# Antibody variants against a cyclophilin TM1367-like domain

The binder, an antibody Fv, covered a patch of strands and neighboring loops on a cyclophilin TM1367-like domain-containing protein. The strands carried methionine, isoleucine and phenylalanine among polar residues, and the loops added several charged side chains.

Target sequence: MSAGSVSKVDLVLSLKGKALLNLELKRHLAPKTVGVIIRSLPLEGNAHMMGVSIAFMDTNLNAGGEKLRTQFKKGDVGFMASNSSICFFFEDVSAAKSMTLIGKITSNLDAVKEVKPGDIFSIIQAGT

Starting design: VH: QVQLQESGPGLVKPSETLSLTCTVSGFSVSDYDVHWVRQAPGKGLEWLGVIHSPIFESYNTPFTSRLTISVDTSKNQFSLKLSSVTAADTAVYYCARLQIREGMHWGQGTLVTVSS VL: EIVLTQSPDFQSVTPKEKVTITCRASQSVDSYLHWYQQKPDQSPKLLIKHASELASGIPSRFSGSGSGTDFTLTINSLEAEDAATYYCQQVRQSLQTFGQGTKLEIK

Structure prediction before any mutation:
Amino acid sequence: MSAGSVSKVDLVLSLKGKALLNLELKRHLAPKTVGVIIRSLPLEGNAHMMGVSIAFMDTNLNAGGEKLRTQFKKGDVGFMASNSSICFFFEDVSAAKSMTLIGKITSNLDAVKEVKPGDIFSIIQAGT
Amino acid sequence: QVQLQESGPGLVKPSETLSLTCTVSGFSVSDYDVHWVRQAPGKGLEWLGVIHSPIFESYNTPFTSRLTISVDTSKNQFSLKLSSVTAADTAVYYCARLQIREGMHWGQGTLVTVSS
Amino acid sequence: EIVLTQSPDFQSVTPKEKVTITCRASQSVDSYLHWYQQKPDQSPKLLIKHASELASGIPSRFSGSGSGTDFTLTINSLEAEDAATYYCQQVRQSLQTFGQGTKLEIK
Repeated sequence: MSAGSVSKVDLVLSLKGKALLNLELKRHLAPKTVGVIIRSLPLEGNAHMMGVSIAFMDTNLNAGGEKLRTQFKKGDVGFMASNSSICFFFEDVSAAKSMTLIGKITSNLDAVKEVKPGDIFSIIQAGT
Repeated sequence: QVQLQESGPGLVKPSETLSLTCTVSGFSVSDYDVHWVRQAPGKGLEWLGVIHSPIFESYNTPFTSRLTISVDTSKNQFSLKLSSVTAADTAVYYCARLQIREGMHWGQGTLVTVSS
Repeated sequence: EIVLTQSPDFQSVTPKEKVTITCRASQSVDSYLHWYQQKPDQSPKLLIKHASELASGIPSRFSGSGSGTDFTLTINSLEAEDAATYYCQQVRQSLQTFGQGTKLEIK
């Protein structure tokens, strides 16, 4: 589109109105999936935590898999098409099911401590 | 009140598949990390694997080729299948729920003996 | 894999003594370490959660301390009912591990 086109999109993940993570989604990793996410902001969904290793958020998004893989690195952001979840990786993971890599966490990974059943994540596009 | 209860056959023949079910109450099986842990007679605790359905499952390295953990959300149950068992798989098997700051909530355990 | 090494493996103790059990992790687990007591033919029982927090219903003679790689379970003024095997557990990683256990017996 334009010079310096939006190949990267900055988002904020929040819990209980408090910003937890800054995210950078990259369109070149998953153009269709990232597009669906951006068009659907703001997002809210049930929050989950797998130990200290993975946080994830339920969504109602309808997107297929793109360039699926099972290996993820600390700081990756993924999308699991089979159940429409956005996943945040806090350590290197070999996942049981394949997911789409959509971006990275750009803030302090230690900011996420604990998620309880009933908690709601929200995602908004960052300012500017 | 949180409860976990293991069930399944107490005796399994060598080379067959060990199959156990954990029935939970007081929470939804899909909201928490749920685990299998075993303890051979006179030995320590051995972590087998975890599932947080439907997103994630992970298995202890020696078991990756033989172990499957699955969830039935409609029955609020999760299960273990361990294929090609030998006498070394004789143990008490525990199911458990983990909260990372609160530790594990354990089932009662069920003894499975692998013998001809 | 994070290896947890407990010390001692076994200790014969006298009632009313102070007992110290250590757990050393091969890499930092921050404070994501729990302690359990297990008596024969029973499930493990949570004693100390998150390195230092006493679990509900556990007598105050039990305490935990440490962070990172070095952790301690302390029993002040041991009672006969404390004869058991004690395990540490790390939950810092999805691949979880337990210490090999420390067995306490009463003299």

Structures and outcomes alike were computed, with no assay behind any verdict. Numbering ran sequentially along each chain, without an antibody scheme. Each round applied one or more swaps to the best design so far.

## Round 1: heavy-chain I55T

With heavy-chain I55T introduced, the predicted verdict for binding was improvement. In CDR-H2, Ile55 had rested against target Phe56 and Met80. Threonine kept both contacts and added a hydrogen bond to target Asn83, while heavy-chain His52 and Phe56 gained packing. A hydroxyl appeared to suit this boundary between hydrophobic and polar surface. The swap was carried forward.

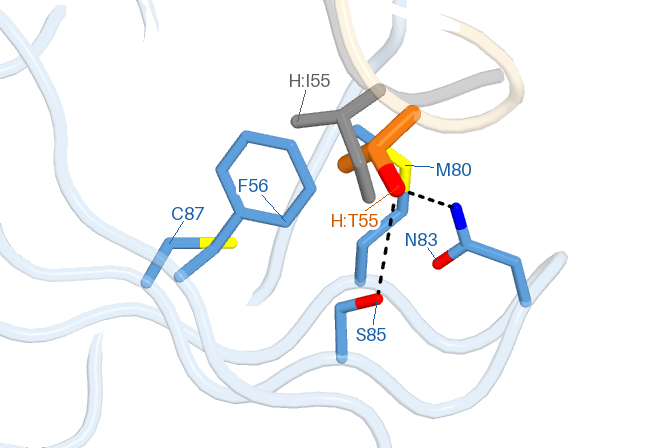
Heavy-chain I55T beside target Phe56, Met80 and Asn83, with the old side chain gray, the new one orange and target residues blue. Here and below, any dashes link polar atoms that lie close in one sampled model; the text goes by what most predictions agree on, which may be fewer bonds.

## Round 2: heavy-chain D33E

Relative to the best design so far, heavy-chain D33E was predicted to favor complex formation, and it was kept. Either acid at this CDR-H1 position touched target Met50 and hydrogen-bonded to the backbone of target Gly51. Elsewhere, light-chain Arg92 gained a salt bridge to target Glu91, and heavy-chain Asp31 eased off target Pro117. Glutamate's extra methylene may have allowed the same hydrogen bond with better geometry.

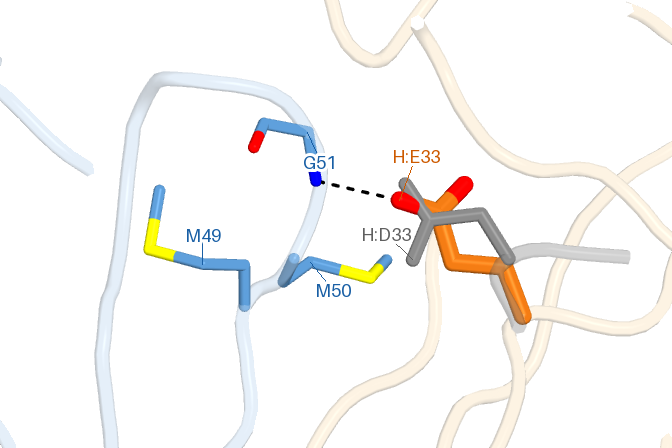
Heavy-chain D33E beside target Met49, Met50 and Gly51.

## Round 3: heavy-chain D31S and T55M

The modelled interaction of the heavy-chain D31S and T55M variant lost strength, and the pair was dropped. In CDR-H1, Asp31 had only grazed target His48 and Pro117, and serine grazed just the histidine. Met55 still lay against target Phe56 and Met80 but lacked the hydrogen bond to target Asn83. That loss was a plausible cause, though the swaps were not separated.

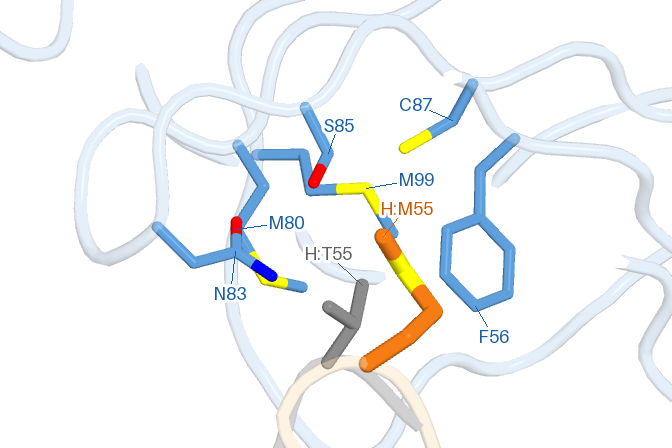
Heavy-chain T55M near target Phe56, Met80 and Asn83.

## Round 4: heavy-chain R101L

In terms of predicted binding, heavy-chain R101L was a step backward, so arginine stayed. Neither residue at this CDR-H3 position touched the target consistently, leaving the result unexplained by direct contacts. Arg101 had formed a salt bridge with target Glu114 in the starting design, so a looser electrostatic attraction may have been lost.

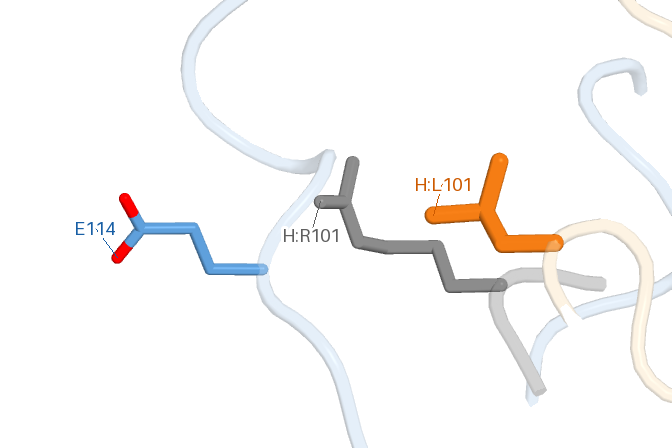
Heavy-chain R101L with target Glu114.

## Round 5: heavy-chain R101K

Predicted binding with heavy-chain R101K held about level. Lysine brushed target Glu114, where arginine had made no lasting contact. Set beside the leucine result, this suggested that positive charge mattered more than side-chain shape. Arginine was retained.

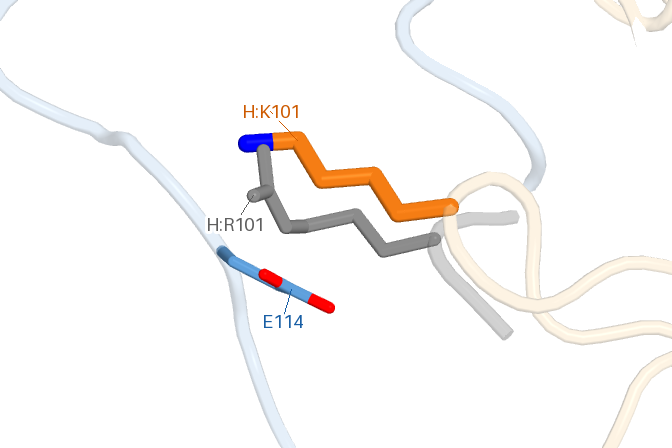
Heavy-chain R101K with target Glu114.

## Round 6: heavy-chain E57T

With heavy-chain E57T, the computed verdict for binding was severe impairment. Glu57 in CDR-H2 had leaned on target Ala96, which threonine scarcely reached. Two nearby hydrogen bonds also disappeared, from heavy-chain His52 to the target Met49 backbone and from the heavy-chain Pro54 backbone to target Lys97. A short, branched, uncharged residue may have changed how the loop sat. The swap was discarded.

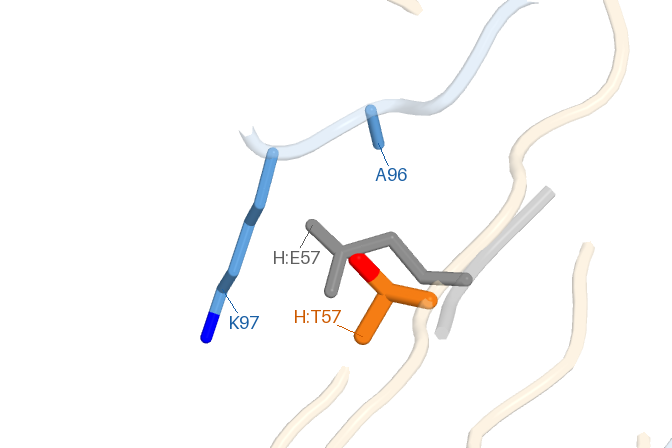
Heavy-chain E57T beside target Ala96 and Lys97.

## Round 7: heavy-chain Y32V and S58N

Together, heavy-chain Y32V and S58N seemed to favor complex formation in the model, and both were carried forward. Val32 in CDR-H1 gave up tyrosine's contact with target Pro117. In CDR-H2, where Ser58 had no stable partner, asparagine met target Ala95 and hydrogen-bonded to the backbone of target Ser94 and Ala96. Amides pair well with exposed backbone, making Asn58 the likelier contributor, though it was not tested alone.

Among other shifts, heavy-chain Glu57 gained a salt bridge to target Lys97, and heavy-chain Asp31 a hydrogen bond to target His48.

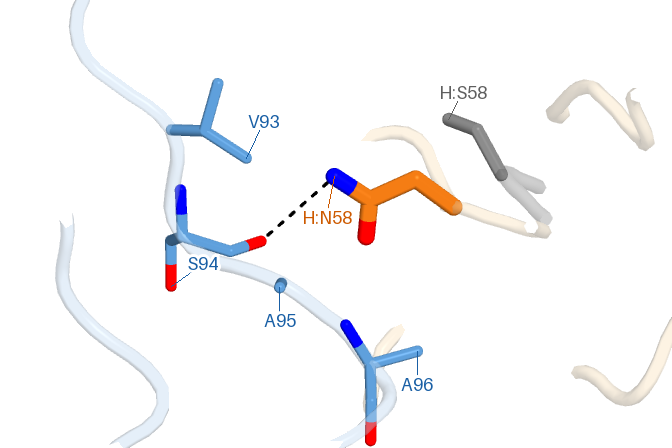
Heavy-chain S58N alongside target Ser94, Ala95 and Ala96.

## Round 8: heavy-chain F56S, light-chain Y32D and R92M

The variant combining heavy-chain F56S with light-chain Y32D and R92M lost a great deal of predicted binding strength and was dropped. Heavy-chain Phe56 had nestled among target Met50, Ile54, Phe56 and Met80, while light-chain Tyr32 (CDR-L1) and Arg92 (CDR-L3) covered target Val52. The variant could not be placed reliably, so its contacts were unknown. Lost hydrophobic packing was a reasonable explanation, but no single swap could be blamed.

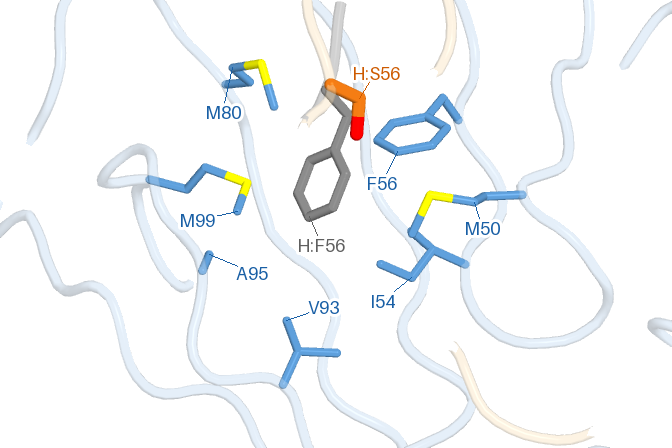
Heavy-chain F56S, laid onto the earlier design's pose, among target Met50, Ile54, Phe56 and Met80.

## Round 9: heavy-chain D31Y

For computed binding, heavy-chain D31Y was a step back from the best design so far. Tyrosine stayed against target His48 but lost aspartate's hydrogen bond to it, perhaps fitting less well than the small acid. Heavy-chain Arg101 and light-chain Tyr32 gained polar contacts with target Glu114, evidently without compensating. Asp31 remained.

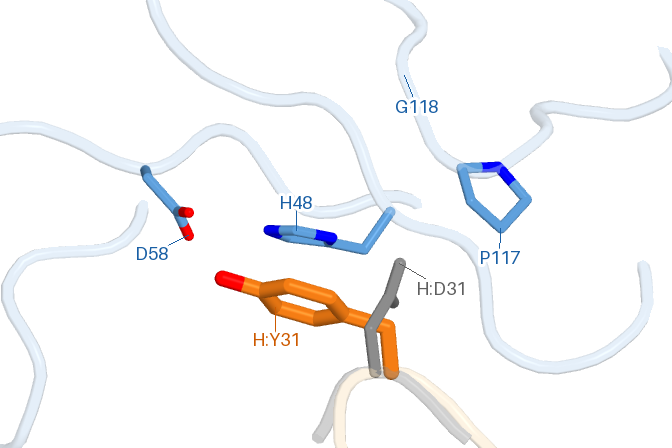
Heavy-chain D31Y near target His48, Asp58 and Pro117.

## Round 10: heavy-chain E33S, H52F and T55I

Modelled binding with heavy-chain E33S, H52F and T55I worsened sharply, and none was kept. Ser33 lost glutamate's hold on target Met50 and Gly51. Phe52 added packing against target Phe56 but lacked histidine's hydrogen bond to the target Met49 backbone. Ile55 touched target Phe56 and Met80 in place of Asn83. Across the set, extra hydrophobic contact appeared a poor substitute for polar pairing.

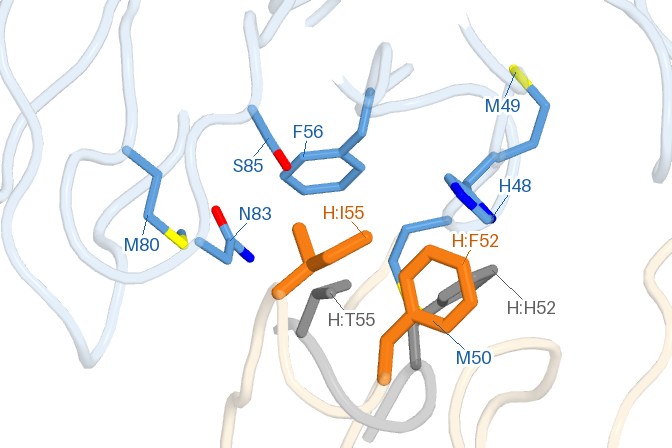
Heavy-chain H52F and T55I near target His48, Met49, Met50, Phe56 and Asn83.

## Round 11: heavy-chain T55I

When heavy-chain T55I was introduced alone, the predicted verdict was a large impairment. Threonine had been resting against target Asn83, whereas isoleucine met target Phe56. This agreed with round 1 in favoring a polar side chain, although Thr55 no longer showed its hydrogen bond, so the contacts did not fully explain the size of the drop. Threonine stayed.

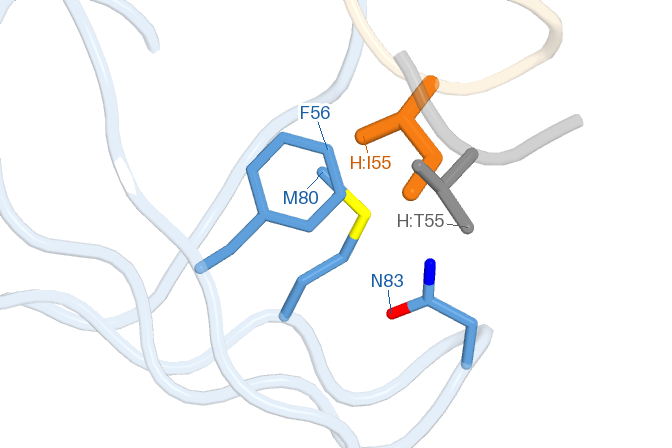
Heavy-chain T55I beside target Phe56, Met80 and Asn83.

## Round 12: heavy-chain V32Y and T55H, light-chain S94Y

Heavy-chain V32Y and T55H with light-chain S94Y were predicted to favor complex formation, and all were carried forward. The restored heavy-chain Tyr32, like valine, made no persistent contact. Heavy-chain His55 traded threonine's contact with target Asn83 for packing against target His48 and Phe56 and a hydrogen bond to target Asp58, a natural arrangement for a polar ring. Heavy-chain Asp31 and His52 lost their hydrogen bonds.

In CDR-L3, Ser94 had hydrogen-bonded to target Ser53 and Glu91. Tyrosine kept the bond from its own backbone to Ser53, spread over target Ser53, Glu91 and Val93, and hydrogen-bonded to the backbone of target Ser94. The gain could not be divided among the swaps.

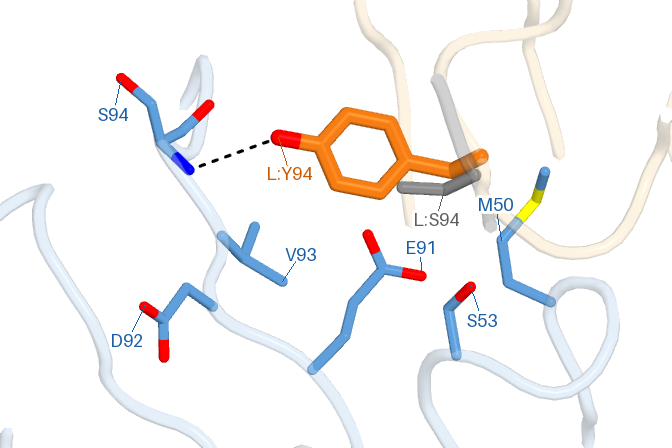
Light-chain S94Y near target Ser53, Glu91, Val93 and Ser94.

## Round 13: heavy-chain V50A, H52Q and R101G

The computed interaction weakened with heavy-chain V50A, H52Q and R101G, and the set was discarded. In CDR-H2, Val50 had pressed against target Met50, which alanine hardly reached. Gln52, like histidine, only skimmed target His48, Met49 and Met50. Gly101 removed a positive charge and a faint contact with target Glu114. Reduced packing, lost charge or both could have mattered.

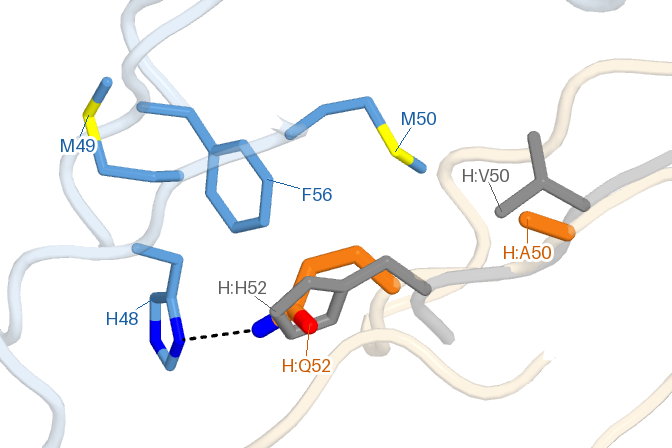
Heavy-chain H52Q and V50A beside target His48, Met49 and Met50.

## Round 14: light-chain Y94F

In predicted binding, light-chain Y94F was a setback, so tyrosine stayed. Phenylalanine still covered target Glu91 and Val93 and also reached target Met50, but the hydrogen bonds to target Ser53 and Ser94 were gone. Only a hydroxyl had been removed, suggesting that it tethered the ring and helped position the binder's backbone.

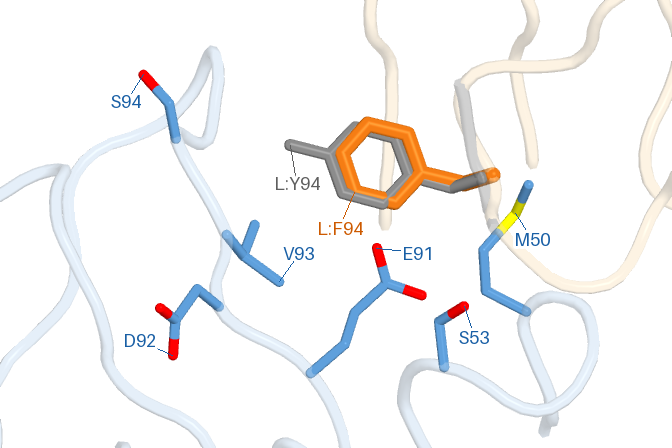
Light-chain Y94F among target Met50, Ser53, Glu91, Val93 and Ser94.

## Round 15: light-chain Q93S

Binding with light-chain Q93S was predicted to hold roughly steady. Gln93 in CDR-L3 had lain against target Glu91, and serine hydrogen-bonded to it instead. The exchange appeared about even, a reminder that a new hydrogen bond need not bring a gain. Glutamine was retained.

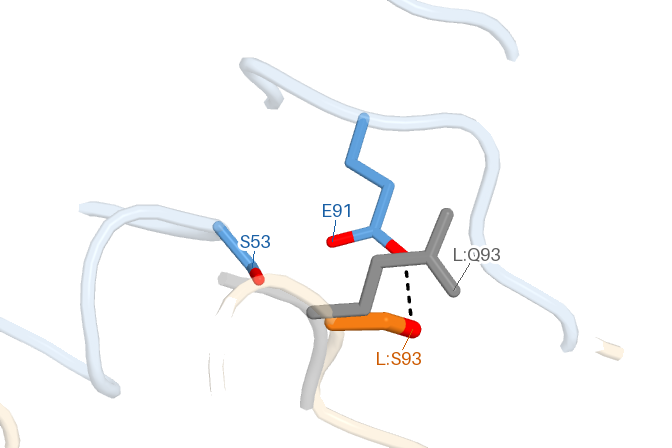
Light-chain Q93S with target Ser53 and Glu91.

## Round 16: heavy-chain E33F

For heavy-chain E33F, the modelled verdict on binding was severe impairment, and the swap was rejected. Glu33 had touched target Met50 and hydrogen-bonded to the target Gly51 backbone, whereas the variant had no dependable placement. Phenylalanine's side chain cannot make that bond, and its bulk may have crowded the site.

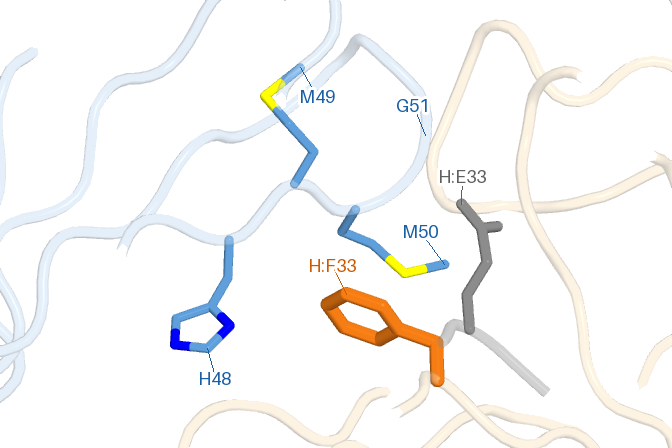
Heavy-chain E33F with target Met49, Met50 and Gly51.

## Round 17: heavy-chain H52Y and F56R, light-chain Y94V

Relative to the best design so far, heavy-chain H52Y and F56R with light-chain Y94V were predicted to strongly disfavor complex formation, and none was kept. No trustworthy arrangement emerged from which to read new contacts. Arginine put a charge where heavy-chain Phe56 had met target Met50, Ile54 and Phe56. Valine removed the ring and hydroxyl of light-chain Tyr94, and tyrosine enlarged the lightly engaged heavy-chain His52. Any of these could have contributed.

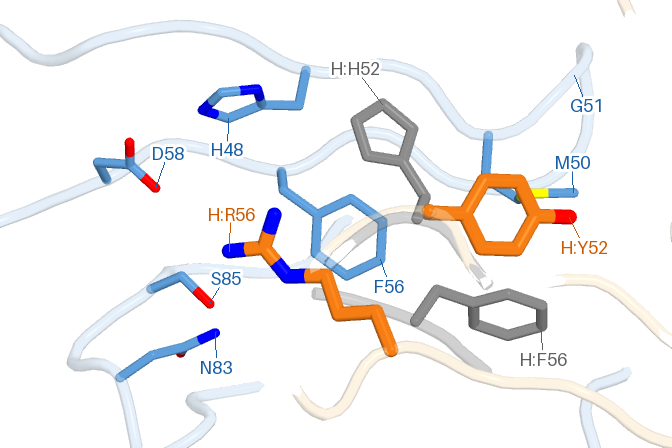
Heavy-chain F56R and H52Y, laid onto the earlier design's pose, near target His48, Met50 and Phe56.

## The best design overall

The round 12 design finished best, with predicted binding far better than the start and a confidently modelled interface. Its net changes were heavy-chain D33E, I55H and S58N, and light-chain S94Y.

Final design: VH: QVQLQESGPGLVKPSETLSLTCTVSGFSVSDYEVHWVRQAPGKGLEWLGVIHSPHFENYNTPFTSRLTISVDTSKNQFSLKLSSVTAADTAVYYCARLQIREGMHWGQGTLVTVSS VL: EIVLTQSPDFQSVTPKEKVTITCRASQSVDSYLHWYQQKPDQSPKLLIKHASELASGIPSRFSGSGSGTDFTLTINSLEAEDAATYYCQQVRQYLQTFGQGTKLEIK

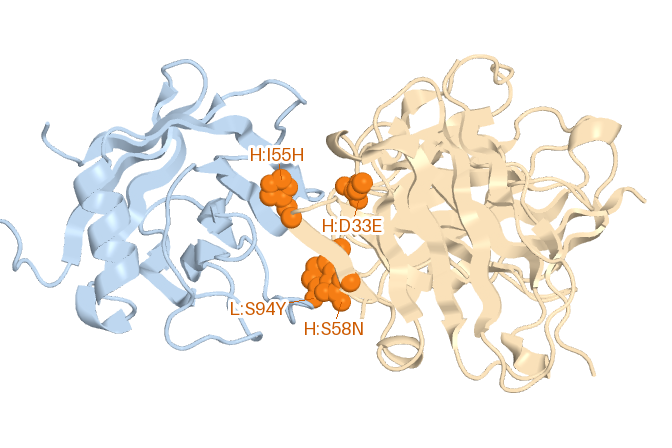
The whole final complex, with the target pale blue, the binder pale orange and side chains that differ from the start as orange spheres.

## What this target wanted from a binder

The predictions favored a hydrophobic center bordered by hydrogen bonds. Heavy-chain Phe56 and Val50 covered the area around target Met50, while light-chain Tyr32 and Arg92 covered target Val52. These were changed only in combinations, all unfavorable, so their individual worth remained uncertain.

Around that center, the predictions preferred glutamate at heavy-chain 33 for the target Gly51 backbone, a polar residue at heavy-chain 55 (threonine, or histidine in the best combination), and tyrosine over phenylalanine at light-chain 94. Heavy-chain Asn58, introduced in a favorable pair, also engaged target backbone. Glutamate at heavy-chain 57, aspartate at heavy-chain 31 and a positive charge at heavy-chain 101 appeared worth preserving despite sparse final contacts, while light-chain 93 accepted glutamine or serine.

The predictions argued against disturbing the center and against making its border more hydrophobic, as with phenylalanine at heavy-chain 33, isoleucine at heavy-chain 55, leucine at heavy-chain 101 or loss of the light-chain Tyr94 hydroxyl.